The target is a Rieske domain-containing protein from a Chloroflexota bacterium.

Target sequence: MATRVAGRESAWDDRWPATFDQSLDWASGDFVEVAAVEDVEDGTLRAIEVDGQSLVLGNVDGKLYAVSGLCSHLGSKLALGSLHGPTLTCFAHLWTYDIRTGEPVWPPMARVAPGYRLRSHPVRIEGGKIWVSRRPGRRGLN

Starting minibinder sequence: SFEADEKYFKEIQKIYKENDKKIEGMSEEETLKSQIKMFEKVKELTKSIEGLDGKEESIKKIDNAIKIRKEMLKKLQ

A model of the two together, with the target as the first chain:
Amino acid sequence: MATRVAGRESAWDDRWPATFDQSLDWASGDFVEVAAVEDVEDGTLRAIEVDGQSLVLGNVDGKLYAVSGLCSHLGSKLALGSLHGPTLTCFAHLWTYDIRTGEPVWPPMARVAPGYRLRSHPVRIEGGKIWVSRRPGRRGLN
Amino acid sequence: SFEADEKYFKEIQKIYKENDKKIEGMSEEETLKSQIKMFEKVKELTKSIEGLDGKEESIKKIDNAIKIRKEMLKKLQ
């Protein structure tokens, strides 16, 4: 999801496209510039706000992901937690997620109980800047 | 097992809710000490529940949470 272009995808220097372009996707106001790429280092988290929605942005091996910024357990700020690989852990009670999808990882029941999945927002990189969609992406897609 | 995972889920919530109430109004130092005790309780619960999925990984996560808080506490002193 985070590195994909809407369509079918190809790579050059990750300016993508496409396809990119999706002038409709970001030029129509679907995406908001939130940071410069160099400001979010590998393995770090950054709190952002998009249309009044609290989100957290994380860098996993150079790929950027954005999910709900408030823990689905009791609402603690996820930006104050930790990120180890794709694994996002809330500092308060250790609720743990895969930041790439928003899927809960821990505790075991959170994986099957309803209501604990975080919303995932598409992220694009263009011009050295990070853009985040105002709307969450579809579950199970890219 | 599902039964063990469900029991664990209910019991950790009780421990967490009790501590969250307790720390209201505490200093940072007092909060850290209370959270360390809270996670020690969660660790013992984790050990005691037979059939719990990912028991070893949960204990490792809890141990790290305790370690981090002990380090933070040390810096306050």

All structures and effects described here came from a prediction model, and real binding may differ.

## Step 1: Glu6

Changing the binder's glutamate 6 to aspartate made predicted affinity fall sharply. Glu6, in the first helix, had rested against the target's Met109, and the model could not place the variant with confidence. Aspartate keeps the charge but is one methylene shorter, so the length of the side chain probably mattered.

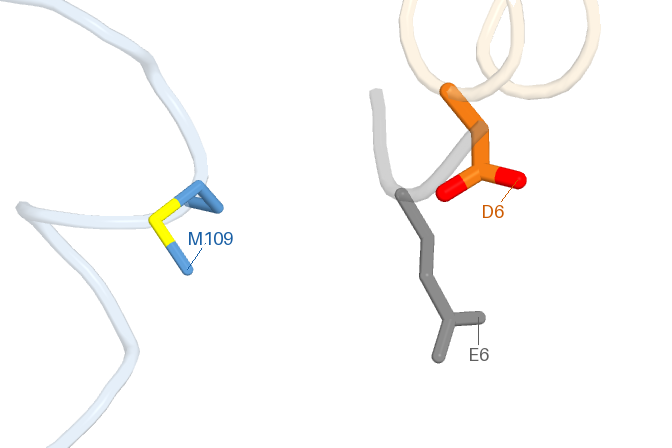
Glutamate 6 to aspartate beside Met109, with the old side chain in gray, the new one in orange and the target in blue. Throughout, dashed lines are the polar contacts of just the one model drawn; the text goes by what most predictions agree on, which may be fewer bonds.

## Step 2: Tyr16

With tyrosine 16 changed to valine, the binder was predicted to bind far worse. This first-helix tyrosine had touched the target's His73, His93 and Trp95 and hydrogen-bonded to the His93 backbone. The variant's position was uncertain, but valine has neither the broad ring nor the hydroxyl those contacts appeared to need.

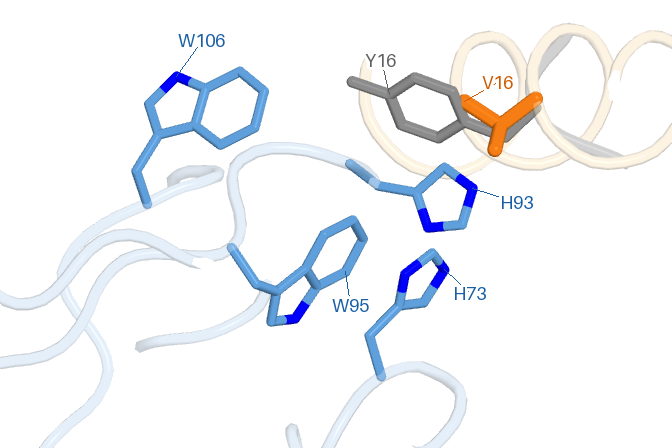
Tyrosine 16 to valine, laid onto the earlier pose, with the target's His73, His93, Trp95 and Trp106.

## Step 3: Lys61

The substitution of lysine 61 to methionine, in the third helix, came out ahead in the prediction. Lysine had lain against the target's Leu94 and Trp106 and hydrogen-bonded to Thr96. Methionine gave up that bond and kept the nonpolar contacts, while the binder's Tyr8 newly reached the target's Pro108 and its Ile12 reached Trp106. An uncharged chain seemed to suit this greasy patch better, and the variant became the parent sequence.

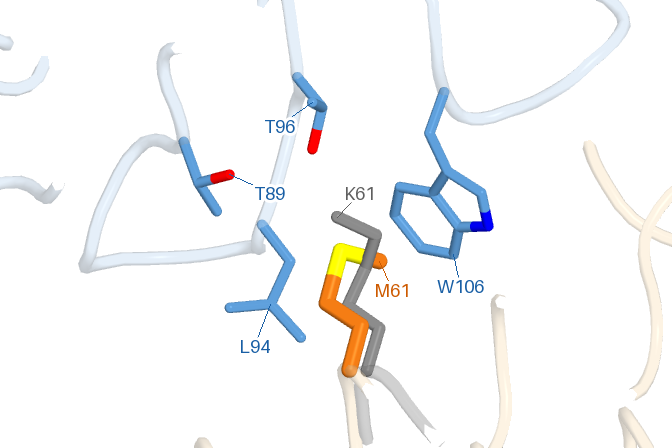
Lysine 61 to methionine among the target's Thr89, Leu94, Thr96 and Trp106.

## Step 4: Asp5

Aspartate 5 to phenylalanine was computed to be strongly unfavorable. From the first helix, Asp5 had sat against the target's Pro108 and Met109, and no reliable binding mode emerged without it. Those nonpolar neighbors might seem to invite an aromatic ring, but there may have been too little room for one.

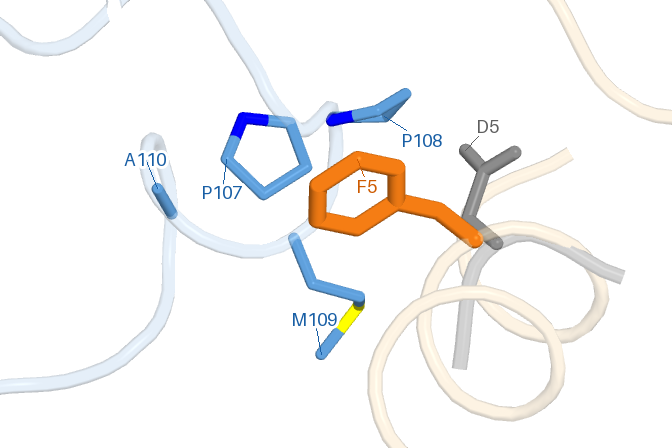
Aspartate 5 to phenylalanine, overlaid on the earlier pose, near the target's Pro107, Pro108, Met109 and Ala110.

## Step 5: Ile68

Predicted affinity fell steeply when isoleucine 68, in the third helix, went to alanine. Isoleucine had only grazed the target's Phe91, and alanine made no consistent contact. Farther away, the binder's Tyr8 lost the target's Pro108, and its Ile12 and Gln13 both lost Trp95. Since these residues belong to the first helix, Ile68 may have helped hold the helices in their binding arrangement.

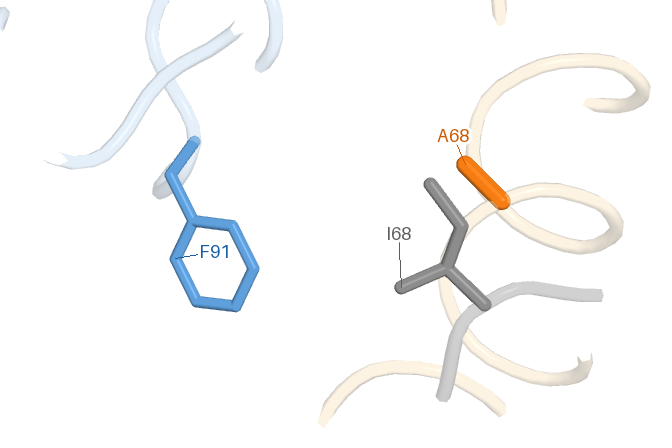
Isoleucine 68 to alanine beside the target's Phe91.

## Step 6: Met72

Methionine 72 to phenylalanine, one turn along the same helix, came out far behind in the prediction. Met72 had leaned on the target's Phe91, and the variant could not be docked with any certainty. Two aromatic rings can pair well, but a rigid ring may not have fitted where flexible methionine did.

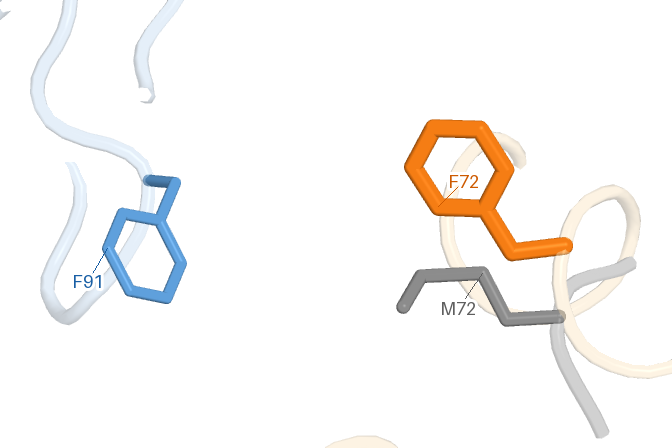
Methionine 72 to phenylalanine next to the target's Phe91.

## Step 7: Phe9

The binder was predicted to bind much worse after a change of phenylalanine 9 to leucine. The ring had extended from the first helix into a site formed by the target's Trp95, Pro107, Met109 and Tyr116. Leucine is also hydrophobic, but it was probably too small to span them. The model found no convincing placement for this variant.

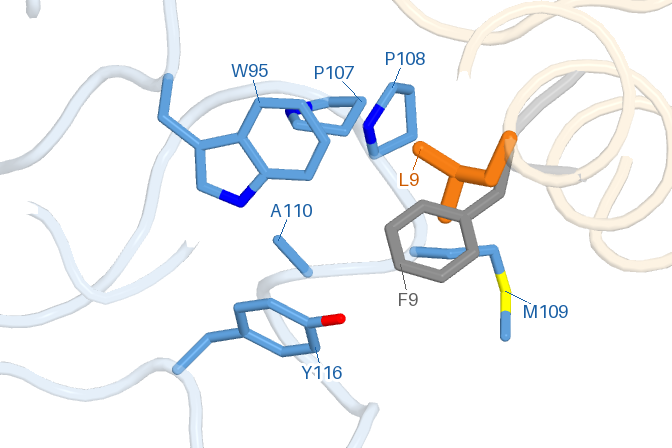
Phenylalanine 9 to leucine, laid onto the earlier pose, with the target's Trp95, Pro107, Pro108, Met109, Ala110 and Tyr116.

## Step 8: Met61

Changing methionine 61 to glutamate was computed to be highly unfavorable. Methionine had nestled against the target's Leu94 and Trp106, whereas the glutamate variant had no dependable pose. A carboxylate would be costly to shield from water here. The original lysine was charged too, but its longer hydrocarbon stem and its bond to the target's Thr96 may have softened that cost.

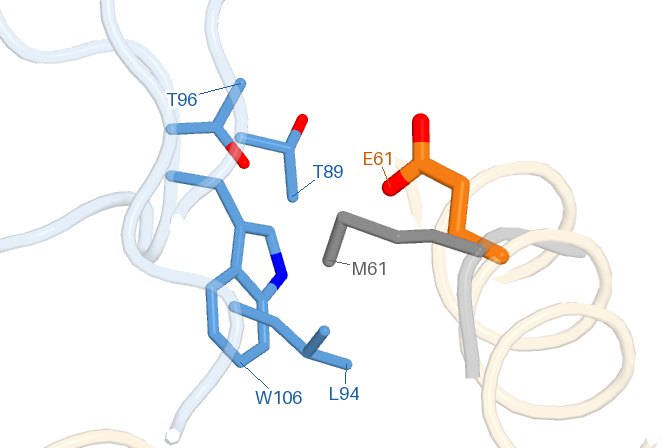
Methionine 61 to glutamate, overlaid on the earlier pose, with the target's Thr89, Leu94, Thr96 and Trp106.

## Step 9: Met61

With methionine 61 changed to leucine, predicted affinity rose. Leucine met the same target residues, Leu94 and Trp106, and the binder's Asp20 now also pressed against the target's His93. The contacts alone did little to explain the gain, though a branched, less flexible nonpolar chain may have settled into the patch more readily. This variant became the parent sequence.

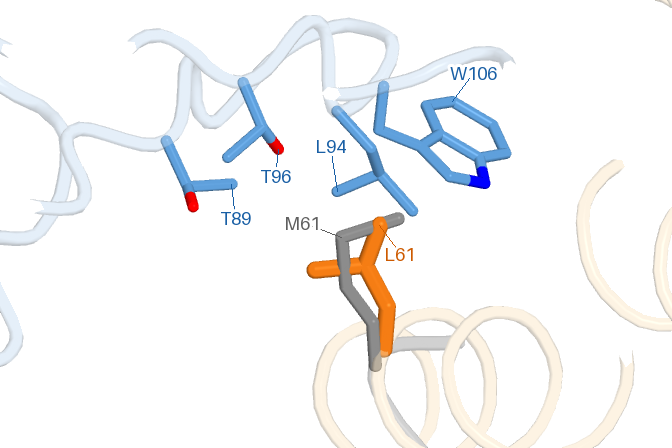
Methionine 61 to leucine among the target's Thr89, Leu94, Thr96 and Trp106.

## Step 10: Asp20

Aspartate 20 to threonine left the binder far behind the parent sequence in the prediction. Asp20, in the first helix, had both touched and hydrogen-bonded to the target's His93. How the variant would sit was unclear. Threonine can form hydrogen bonds, but its neutral hydroxyl lies closer to the backbone and was perhaps a poor stand-in for the carboxylate.

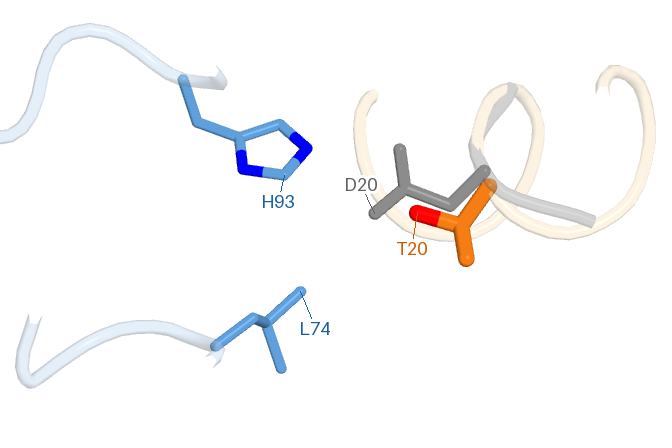
Aspartate 20 to threonine, laid onto the earlier pose, near the target's Leu74 and His93.

## Step 11: Gln13

A large fall in predicted affinity followed the substitution of glutamine 13 to tyrosine. This first-helix glutamine had hydrogen-bonded to the target's His73 while lying against Trp95, and the model was unsure where the variant belonged. Tyrosine is bulkier and holds its polar group farther out, so it may have crowded the site and missed the histidine.

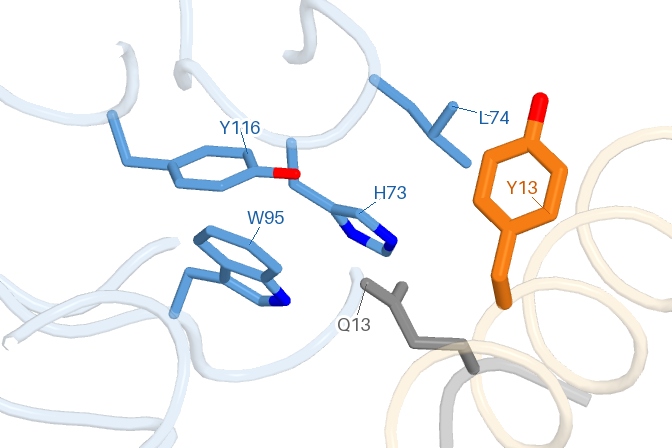
Glutamine 13 to tyrosine with the target's His73, Leu74, Trp95 and Tyr116.

## Step 12: Phe9

Phenylalanine 9 to leucine, now in the parent sequence carrying Leu61, was again predicted to bind far worse. This time the model gave a usable structure. Phenylalanine had reached the target's Trp95, Pro107, Met109, Ala110 and Tyr116, but leucine retained only Trp95 and Met109. That supported the idea that the site needed the full breadth of a ring.

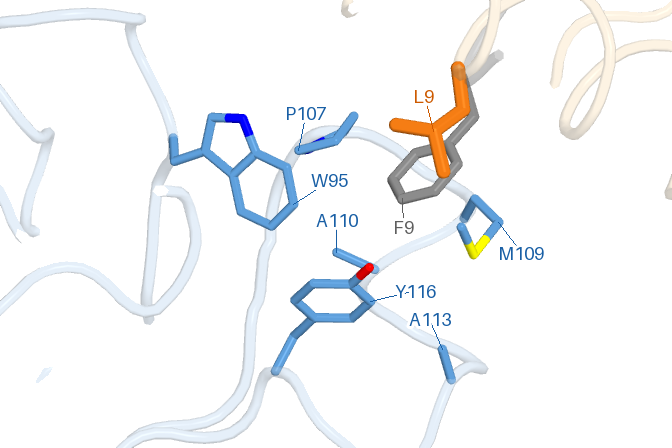
Phenylalanine 9 to leucine with the target's Trp95, Pro107, Met109, Ala110, Ala113 and Tyr116.

## Step 13: Leu52

The computed effect of leucine 52 to lysine was very unfavorable. Leu52, in the loop before the third helix, had merely brushed the target's Pro108, yet the variant had no well-defined placement. So light a contact did not explain the result. The leucine may have anchored the loop within the binder, a job a charged lysine would do poorly.

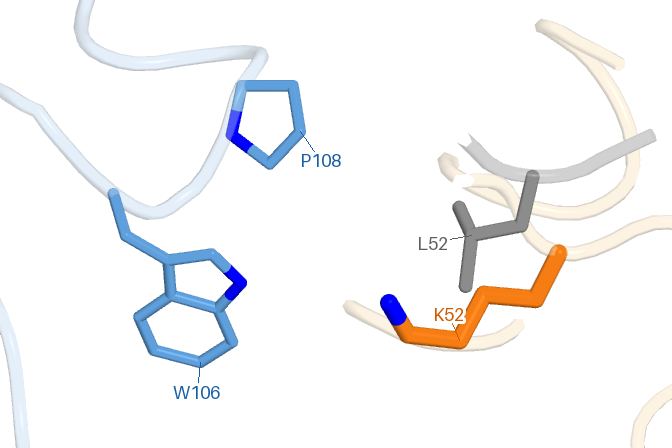
Leucine 52 to lysine near the target's Trp106 and Pro108.

## Step 14: Phe2

Predicted affinity was essentially unchanged by phenylalanine 2 to leucine. At the start of the first helix, either side chain lay against the target's Met109. The binder's Asp53 gained a salt bridge to the target's Arg111, while its Ile12 lost Trp106 and its Asp20 no longer packed against His93. A ring seemed dispensable here, but with no clear gain, the parent sequence kept Phe2.

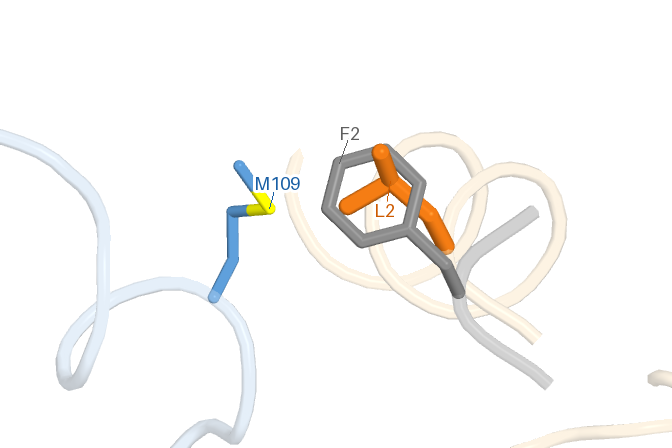
Phenylalanine 2 to leucine beside the target's Met109.

## Step 15: Phe39

Phenylalanine 39 to tyrosine came out a long way behind in the prediction. Phe39 had reached from the second helix to the target's Leu94, and the variant yielded no trustworthy complex. The only addition was a hydroxyl, which may have lacked space or a hydrogen-bond partner in these nonpolar surroundings.

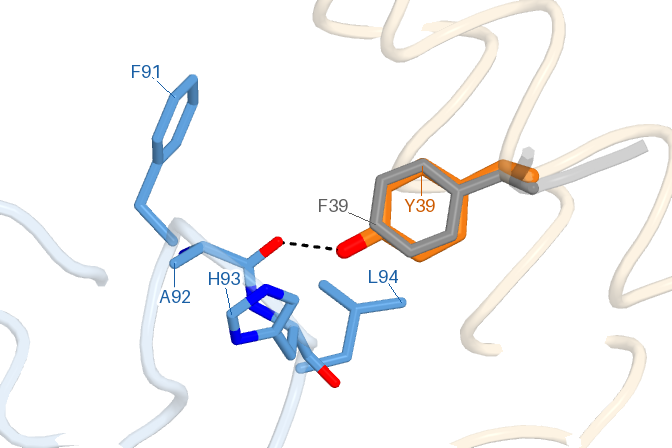
Phenylalanine 39 to tyrosine with the target's Phe91, Ala92, His93 and Leu94.

## Step 16: Gly54

After a change of glycine 54 to methionine, the binder was predicted to bind better. This loop glycine had made no lasting contact, whereas methionine lay across the target's Val105, Trp106 and Pro108. The binder's neighboring Asp53 also met Pro108 and formed a salt bridge with the target's Arg111. Covering more nonpolar surface was the likelier source of the gain, since that bridge had appeared in step 14 without a net benefit. The substitution was kept.

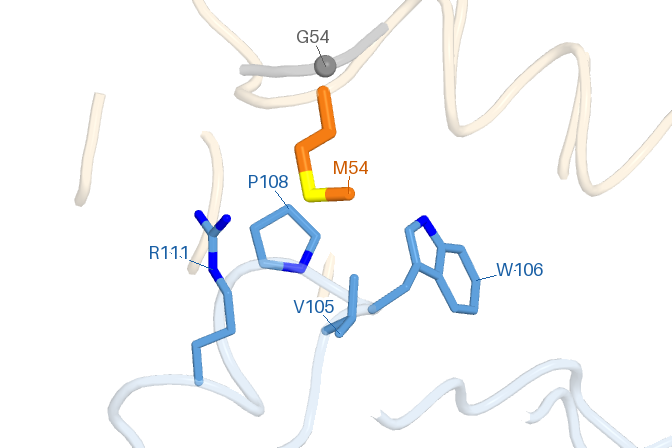
Glycine 54 to methionine with the target's Val105, Trp106, Pro108 and Arg111.

## What the target wants from a binder

The best design differed from the start by glycine 54 to methionine and lysine 61 to leucine. It was predicted to bind far better than the starting minibinder, with a confidently modelled interface.

Final sequence: SFEADEKYFKEIQKIYKENDKKIEGMSEEETLKSQIKMFEKVKELTKSIEGLDMKEESIKLIDNAIKIRKEMLKKLQ

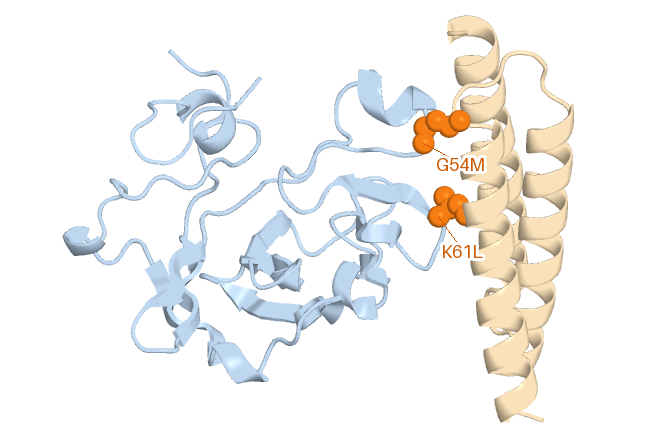
The final complex, with the target in pale blue, the binder in pale orange and the side chains that differ from the start as orange spheres.

The predictions favored nonpolar cover for the target's Leu94, Trp106 and Pro108. At binder position 61, leucine did best, followed by methionine, then lysine, with glutamate the poorest. Methionine at 54 extended that cover to the target's Val105. The site between the target's Trp95, Pro107, Met109 and Tyr116 preferred the ring of the binder's Phe9, while leucine served about as well as phenylalanine at position 2.

At the target's histidines, the model favored keeping the binder's hydrogen-bonding side chains: Gln13 for His73, and Tyr16 and Asp20 for His93. The binder's Ser58 and Arg69 also hydrogen-bonded to the target's Trp106 and Phe91 backbone, respectively, though neither was varied.

The predictions argued against new aromatic bulk at binder positions 5, 13 and 72, a shorter side chain at 6, and an added hydroxyl at 39. Most of those variants could not be placed reliably, so the reasons remained tentative. The model also favored retaining the binder's Leu52 and Ile68, which hardly met the target but may have supported the residues that did.